# Antibody Fv designs against an Acidobacteriota SMI1/KNR4 family protein

Target, an SMI1/KNR4 family protein or one domain of it: MLSDLLENKMNDGSRHFVDLPEVVFFDELYDHTEELDGAQITEFITDGVVGMWLDFEFHEHEFSVTNQFGDYWFFVKDPECPDEILFEIIEHFRQLLD

Starting Fv, numbered sequentially along each chain: VH: EVKLVESEGGLVQPGSSMKFSCTASGFSVNEYLMAWVRQVPGKGLEWVANIRANSDSTDYLDSLKSRFIISRDNAKNILYLQMSSLKSEDTATYYCARYDLKNKTDYWGQGTTLTVSS VL: DIVMTQSQKFMSTSVGDRVSVTCKASQNIKPFLAWYQQKPGQSPKALIYSATNRYSGVPDRFTGSGSGTDFTLTINNVQSEDLAYFCQQDKSRMGTFGGGTKLEIK

This is the structural model for those sequences.
């Protein structure tokens, strides 16, 4: 279904695996993360205006989301995280696009 | 070391224009979200405007959109706030600010005072 | 608009005390709440994010609590330079601040 996974390894060893359009403000992203069954938000920080960073755990993997260039950028700490788990996240968050 | 230094403030009359600059050192203004915040004497704080990293995307306090413009000069490493049609309610101390969300820190200039008075 | 109310504008205390600064939101903001500190003659500085988490370098004598509409910043071992504290909602774009609480330290 989703053939466009990124495999970009970042300087801290994490994998940038997808960008989704920033069509909602980060409060809706936060709420939608809470609706992902099995996910637990572990960190959320903002600059008080528009910038955000969100960490969550899902299936014992650590994920991060930040907003840049009109997109939400998704990262997984372990670049060897199974693609099946990444696709669950992508399908869940694509619901924000309608 | 990260530093932010606002240009000198001033006393101006209503209807005037003024431009503040914020000179940055120790980082590139293009790499971080930059913002202007103001503090009315004896009252609260409010965000004025921001400009996103690596982009020209900006946001403003709704009441200021038509009169205030945030911009930056990446070559000079300077953030600007252009203010026009100034009113007495614009009297405040103005701060430039930068966040580093990954490292959970914030940096502020020392503040510069604008007084708009007849 | 989300209105942030700090009903206590001034609080008397002494060095070494424990004080609690309160903040009330006009609607449910979940944990989208930050606290800022301002020391005499200085710019504001971020202290707490997401209601309970400390920014880098913030001492553990500062503790944030609450969710929904009622939030508290607890300050243990008050120090002579502890001056003013502001809450801020970051549930909406261009988050709004409370009016602030100043500590009057004896």
């Amino acid at each position: 279904m989703l053939s466009d996974l990124l495999e970009n390894k970042m300087n801290d060893g994490s994998r940038h695996f997808v960008d989704l359009p920033e069509v909602v403000f980060f409060d809706e992203l936060y709420d939608h993360t809470e609706e992902l069954d099995g996910a637990q938000i572990t960190e959320f920080i903002t600059d008080g205006v528009v910038g955000m960073w969100l960490d969550f755990e899902f299936h014992e993997h650590e994920f991060s989301v930040t907003n840049q260039f009109g997109d939400y950028w998704f990262f997984v700490k372990d670049p060897e995280c199974p693609d099946e788990i990444l696709f669950e996240i992508i399908e869940h968050f694509r619901q924000l696009l309608d | 070391e990260v530093k932010l230094v606002e240009s000198e403030g001033g006393l101006v009359q209503p209807g005037s224009s003024m431009k503040f600059s914020c000179t940055a050192s120790g980082f590139s203004v293009n790499e971080y979200l930059m913002a202007w915040v103001r503090q009315v004497p004896g009252k609260g704080l409010e965000w004025v405007a921001n400009i996103r990293a690596n982009s020209d995307s900006t946001d403003y306090l709704d009441s200021l959109k038509s009169r205030f413009i945030i911009s930056r000069d990446n070559a000079k490493n300077i953030l600007y706030l252009q203010m026009s049609s100034l009113k007495s309610e614009d009297t405040a101390t103005y701060y430039c600010a930068r966040y580093d969300l990954k490292n959970k820190t914030d940096y502020w200039g020392q503040g510069t005072t604008l007084t708009v008075s007849s | 608009d989300i209105v942030m109310t700090q009903s206590q504008k001034f609080m008397s205390t002494s060095v070494g005390d424990r004080v609690s600064v309160t903040c009330k939101a006009s609607q449910n903001i979940k944990p989208f709440l930050a606290w800022y500190q301002q020391k005499p003659g200085q710019s504001p500085k971020a202290l707490i994010y997401s209601a309970t988490n400390r920014y880098s370098g913030v001492p553990d004598r500062f503790t944030g609590s609450g969710s929904g509409t009622d939030f508290t910043l607890t300050i243990n071992n008050v120090q002579s330079e502890d001056l003013a504290y502001f809450c801020q909602q970051d549930k909406s774009r261009m988050g709004t601040f409370g009016g602030g609480t100043k500590l009057e330290i004896k």

All structures and binding changes here are computed by a structure prediction model, not measured.

Design 1. Heavy Leu101 to Phe, light Tyr49 to Arg and light Tyr55 to Phe together rank worse than the starting sequence, which remains the parent. Heavy Leu101 in CDR-H3 normally packs against target Ile45, Thr46, Asp47, Gly51 and Met52. Light Tyr49, a framework residue, covers the target strand from Glu43 to Ile45 and hydrogen bonds to Glu43, while light Tyr55 bonds to the target Thr46 backbone. The variant cannot be placed reliably, so its contacts are unknown.

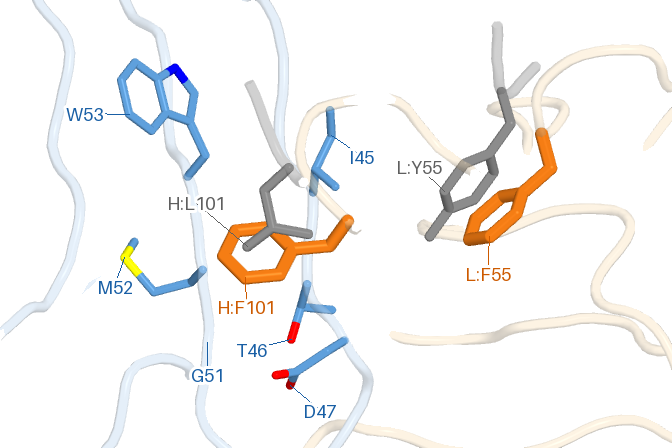
Heavy Leu101 to Phe and light Tyr55 to Phe near target Ile45, Thr46 and Met52, with old side chains gray, new ones orange and target residues blue. In every panel, a dashed line is a polar contact in that particular model; the text counts only contacts that most of the models share.

Design 2. Light Asp90 to Gln, in CDR-L3, is predicted to improve binding. Asp hydrogen bonds to target Thr46 and packs against it; Gln gives up that bond but packs against both Thr46 and Gly48. A longer, neutral side chain may suit a site so close to the negative charge of target Asp47. This becomes the parent sequence.

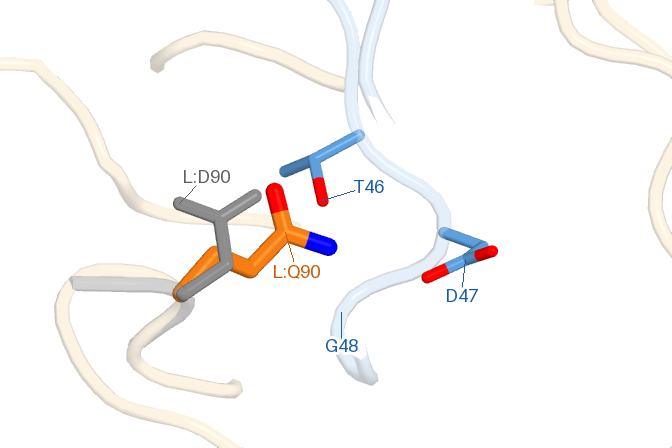
Light Asp90 to Gln beside target Thr46, Asp47 and Gly48.

Design 3. Heavy Leu101 to Trp, light Tyr49 to Gln and light Arg93 to Tyr are strongly disfavored by the calculation. No dependable pose emerges. Trp may be too bulky for the patch that heavy Leu101 covers, but the design also replaces the light Tyr49 ring and the residue lying against target Phe25, so the cause is unresolved.

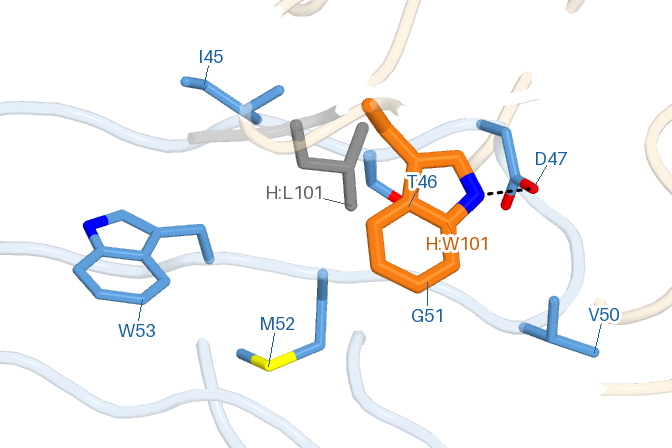
Heavy Leu101 to Trp among target Ile45, Thr46, Met52 and Trp53.

Design 4. Light Tyr49 to Gln with light Ser92 to Arg ranks far worse than the parent sequence, again with an uncertain binding mode. Light Ser92 only grazes target Phe25 and Val49, whereas light Tyr49 lies along three strand residues. Losing the ring is a plausible cause, although a long Arg in CDR-L3 could also interfere.

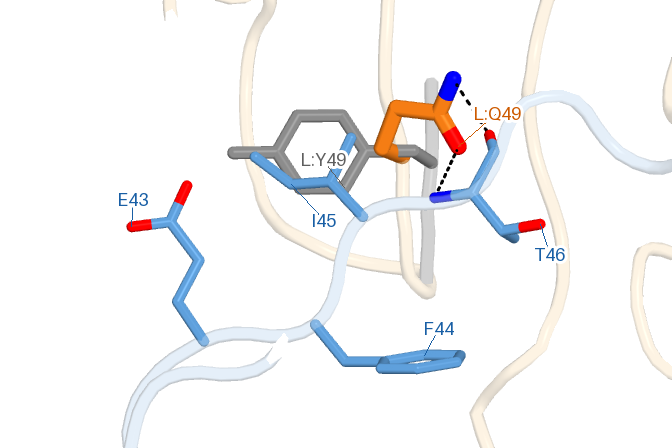
Light Tyr49 to Gln along target Glu43 to Thr46.

Design 5. Light Phe32 to Gly, light Tyr49 to Asp and light Gly95 to Asn are predicted to impair binding severely, and the complex is not modelled with confidence. Each could do harm. Gly removes the ring that rests on target Asp27, Tyr30 and Phe44. Asp puts a negative charge near target Glu43, and Asn adds a side chain where the light backbone bonds directly to target Gly48.

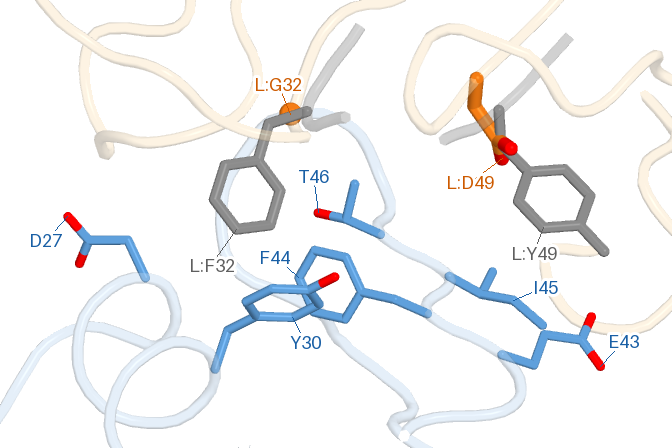
Light Tyr49 to Asp and light Phe32 to Gly near target Tyr30, Glu43 and Phe44.

Design 6. Heavy Asn54 to Thr, heavy Lys102 to Val and heavy Lys104 to Arg are inferior by the score. Heavy Thr54 still packs on target Phe69, and heavy Arg104 keeps the salt bridge to target Glu43 and the contact with Ile45. Heavy Val102 trades a marginal contact with target Asp12 for one with Trp53. Losing a positive charge near an acidic surface may matter, but these small contact changes do not settle it.

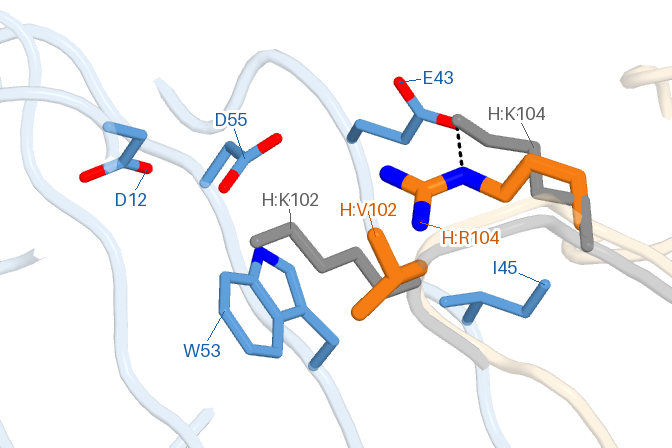
Heavy Lys104 to Arg and heavy Lys102 to Val near target Asp12, Glu43 and Trp53.

Design 7. Heavy Leu33 to His, in CDR-H1, is favored by the calculation. His keeps the packing on target Val50 and adds a hydrogen bond to the target Asn67 backbone, which a Leu side chain cannot make. Heavy Asn50 also gains contact with target Val50, and heavy Lys102 with target Trp53. A ring that both packs and bonds seems to suit this site, and the substitution is carried forward.

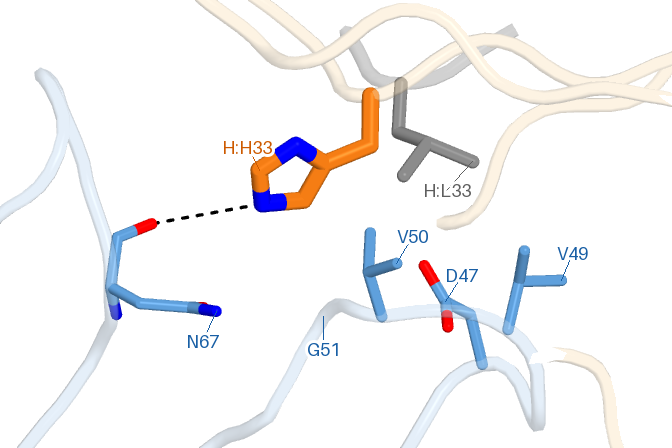
Heavy Leu33 to His beside target Val49, Val50 and Asn67.

Design 8. Light Gln88 to Arg, at the base of CDR-L3, ranks far worse. Arg keeps the hydrogen bond to the target Gly48 backbone, but heavy His33 loses its bond to target Asn67, and heavy Lys102 loses target Asp12 and Trp53. Despite some new packing elsewhere, the larger, charged side chain appears to shift how the Fv sits.

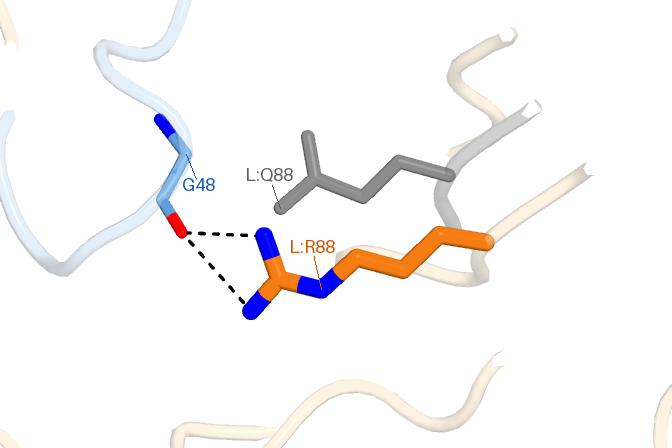
Light Gln88 to Arg next to target Gly48.

Design 9. Light Lys30 to Ala, in CDR-L1, ranks level with the parent sequence, which is retained. The salt bridges to target helix residues Asp31 and Glu34 disappear, while light Pro31 gains packing on target Tyr30. The bridges seem to contribute little, perhaps because water competes for these charges.

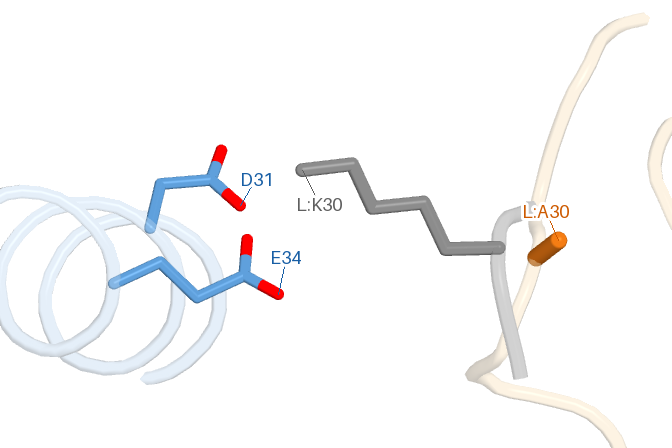
Light Lys30 to Ala opposite target Asp31 and Glu34.

Design 10. Light Lys30 to Tyr leaves predicted binding about unchanged and is not adopted. Tyr forfeits the same salt bridges and finds no lasting contact. Light Pro31 again meets target Tyr30, and heavy His33 loses its backbone bond to target Asn67. The position appears to tolerate both small and large side chains.

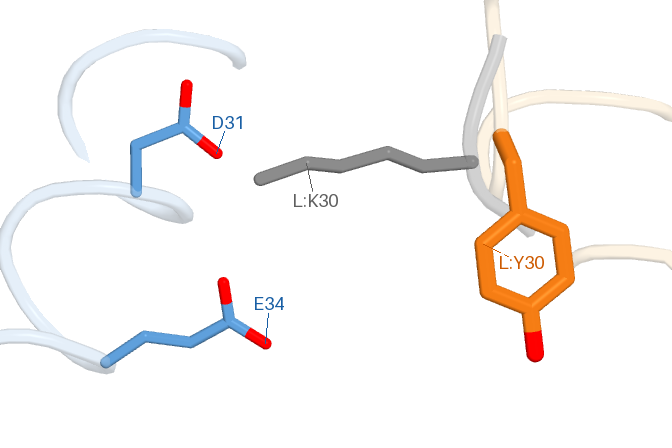
Light Lys30 to Tyr opposite target Asp31 and Glu34.

Design 11. Heavy Arg52 to Lys with light Ala51 to Val is superior by the score and becomes the parent sequence. Lys preserves the salt bridge to target Glu22 and the packing on Val50, and light position 51 has no regular target contact before or after. Elsewhere, heavy His33 reaches target Gly51, light Pro31 meets target Tyr30, and light Gln88 bonds to the target Asp47 backbone, while light Lys30 loses its bridge to target Asp31. The gain may come from a subtle repositioning, and neither substitution can be credited alone.

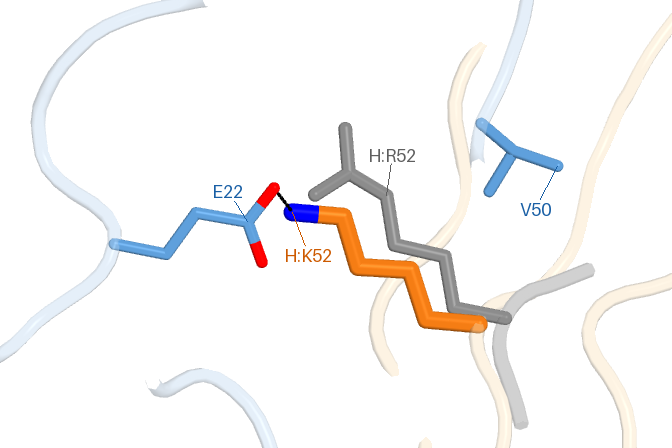
Heavy Arg52 to Lys beside target Glu22 and Val50.

Design 12. Light Gln88 to Leu is predicted to impair binding greatly. Leu cannot make the hydrogen bond to the target Asp47 backbone and only brushes Gly48, and heavy His33 loses its hold on target Asn67. Since Arg keeps a backbone bond and fares badly too, the site probably needs the size and neutral polarity of Gln.

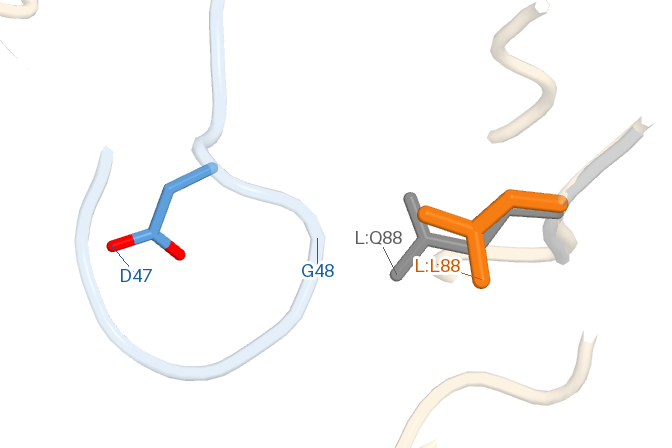
Light Gln88 to Leu near target Asp47 and Gly48.

Design 13. Heavy Glu31 to Tyr with light Lys91 to His is disfavored by the calculation. Heavy position 31 makes only slight contact with target Gln68 either way. Light Lys91 packs against target Asp27 and forms a salt bridge with it, whereas the shorter, mostly neutral His scarcely reaches Asp27 or Phe25. The lost bridge is the likelier cause, though it is not tested alone.

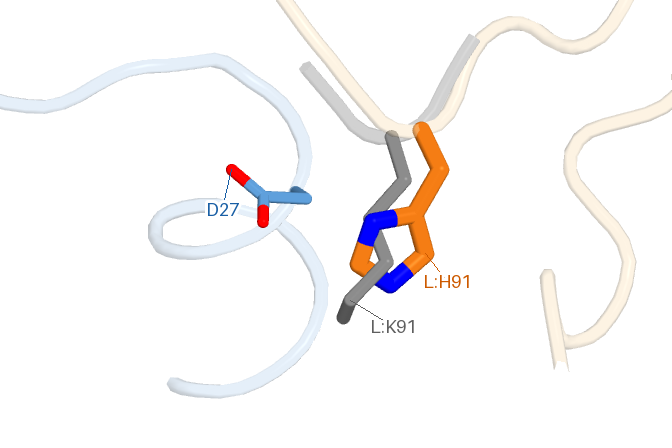
Light Lys91 to His beside target Asp27.

Design 14. Heavy Tyr99 to Glu, in CDR-H3, ranks about the same, so the parent sequence stands. Packing on target Asp47 dwindles to a glancing contact, and light Met94 loses its packing on target Val49. Even an acid is tolerated near Asp47, suggesting that the ring contributes little.

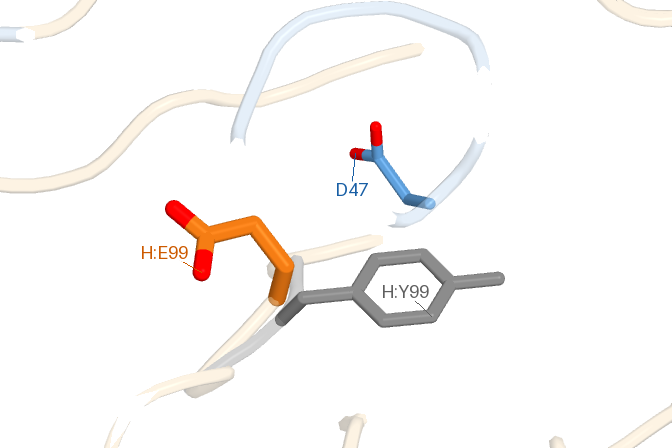
Heavy Tyr99 to Glu near target Asp47.

Design 15. Light Tyr49 to Arg with light Tyr55 to Trp ranks worse. Arg forms a salt bridge with target Glu43 and still touches Ile45, but no longer packs on Glu43 or Phe44. Trp meets target Ile45 as Tyr did, and light Gln88 loses its bond to target Asp47. A charge pair may be a poor exchange for a ring along the strand, though the bulk of Trp could share the blame.

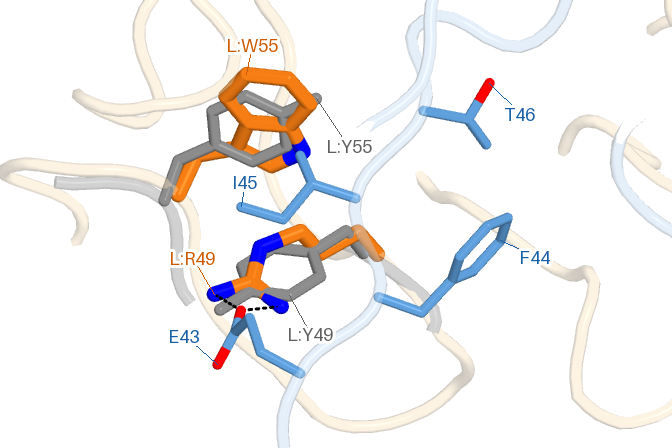
Light Tyr49 to Arg and light Tyr55 to Trp along target Glu43 to Thr46.

Design 16. Light Tyr49 to Trp with light Arg93 to Ile is inferior by the score. Trp covers the same three strand residues but lacks the hydrogen bond to target Glu43. Ile keeps target Phe25 and adds Val50. Light Gln88 and Gln90 lose their backbone bonds to target Asp47 and Thr46, so the added packing may not make up for the lost polar contacts.

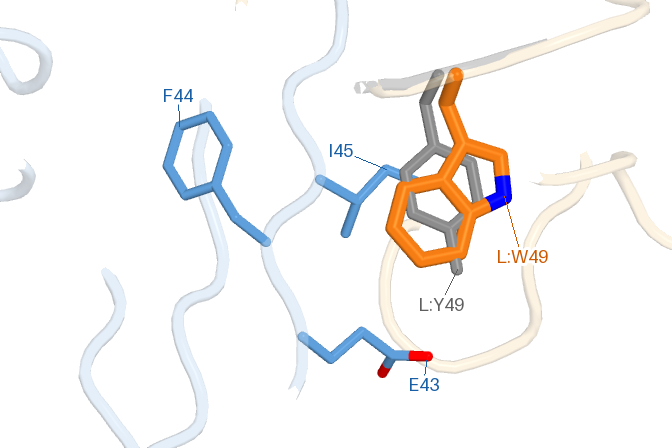
Light Tyr49 to Trp against target Glu43, Phe44 and Ile45.

Design 17. Light Pro31 to Ile, light Ser92 to Glu and light Arg93 to Ser are predicted to improve binding, and all three are carried forward. Ile packs on target Tyr30 as Pro did, and position 92 stays at the fringe of target Phe25 and Gly48. Light Ser93 keeps target Phe25 and adds a hydrogen bond to the Val49 backbone. Light Met94 trades packing on target Val49 for a backbone bond to Gly48, and light Lys30 bridges target Asp31 and Glu34. A closer backbone fit of CDR-L3 may explain the gain, but no substitution is isolated.

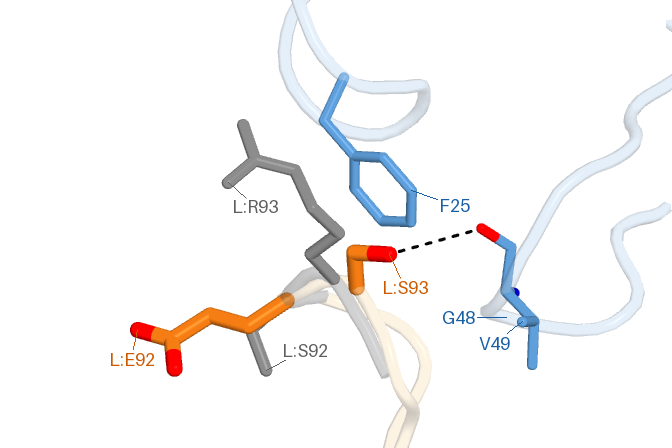
Light Arg93 to Ser and light Ser92 to Glu near target Phe25, Gly48 and Val49.

Design 18. Light Tyr55 to Phe, in CDR-L2, makes no clear difference to predicted binding and is not kept. Both rings pack on target Ile45, so the hydroxyl appears dispensable in this parent sequence.

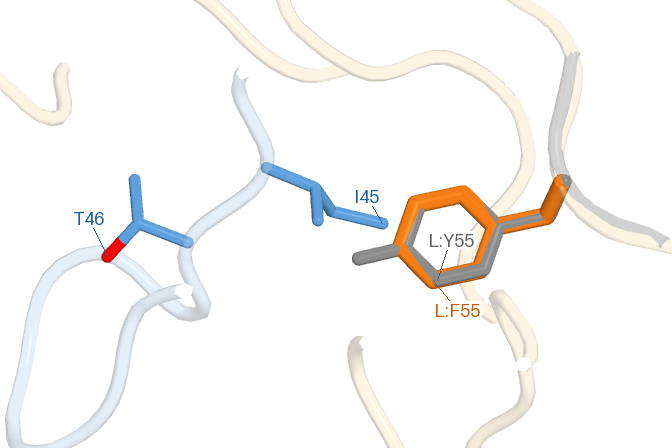
Light Tyr55 to Phe beside target Ile45 and Thr46.

Design 17 is the best overall, ranking far better than the start with a confidently predicted interface. It carries heavy His33 and Lys52, and light Ile31, Val51, Gln90, Glu92 and Ser93.

Final sequence: VH: EVKLVESEGGLVQPGSSMKFSCTASGFSVNEYHMAWVRQVPGKGLEWVANIKANSDSTDYLDSLKSRFIISRDNAKNILYLQMSSLKSEDTATYYCARYDLKNKTDYWGQGTTLTVSS VL: DIVMTQSQKFMSTSVGDRVSVTCKASQNIKIFLAWYQQKPGQSPKALIYSVTNRYSGVPDRFTGSGSGTDFTLTINNVQSEDLAYFCQQQKESMGTFGGGTKLEIK

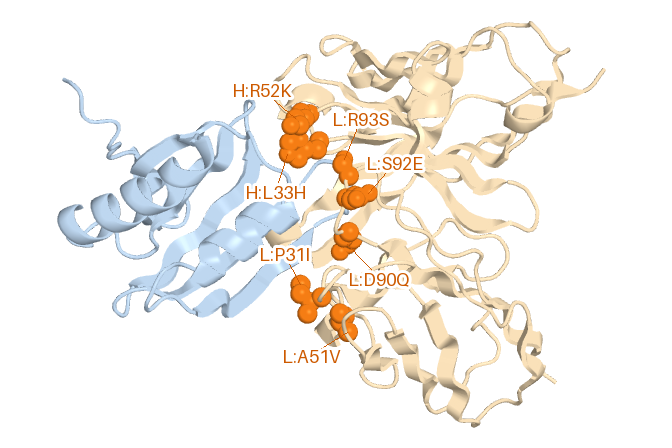
The final complex, with the target pale blue, the binder pale orange and side chains that differ from the start as orange spheres.

The predictions favor a binder that grips the target strand and loop from Glu43 to Met52. Light Tyr49, light Phe32, an aromatic ring at light 55 and heavy Leu101 supply the packing. Every design that replaces light Tyr49, light Phe32 or heavy Leu101 ranks worse, although always with other substitutions present.

The target backbone from Thr46 to Val49 is best met by neutral hydrogen bonding groups: light Gln88, Gln90 and Ser93, and the backbone of light Met94 and Gly95. Heavy His33 adds a favored link to target Asn67. The best design also keeps Lys at heavy 52, heavy 102 and light 91, facing target Glu22, Asp12 and Asp27, while light 30 and heavy 99 tolerate change. The calculation argues most directly against Arg or Leu at light 88 and Asp at light 90, and more tentatively against larger rings at heavy 101 or giving up the light Tyr49 ring for a charge.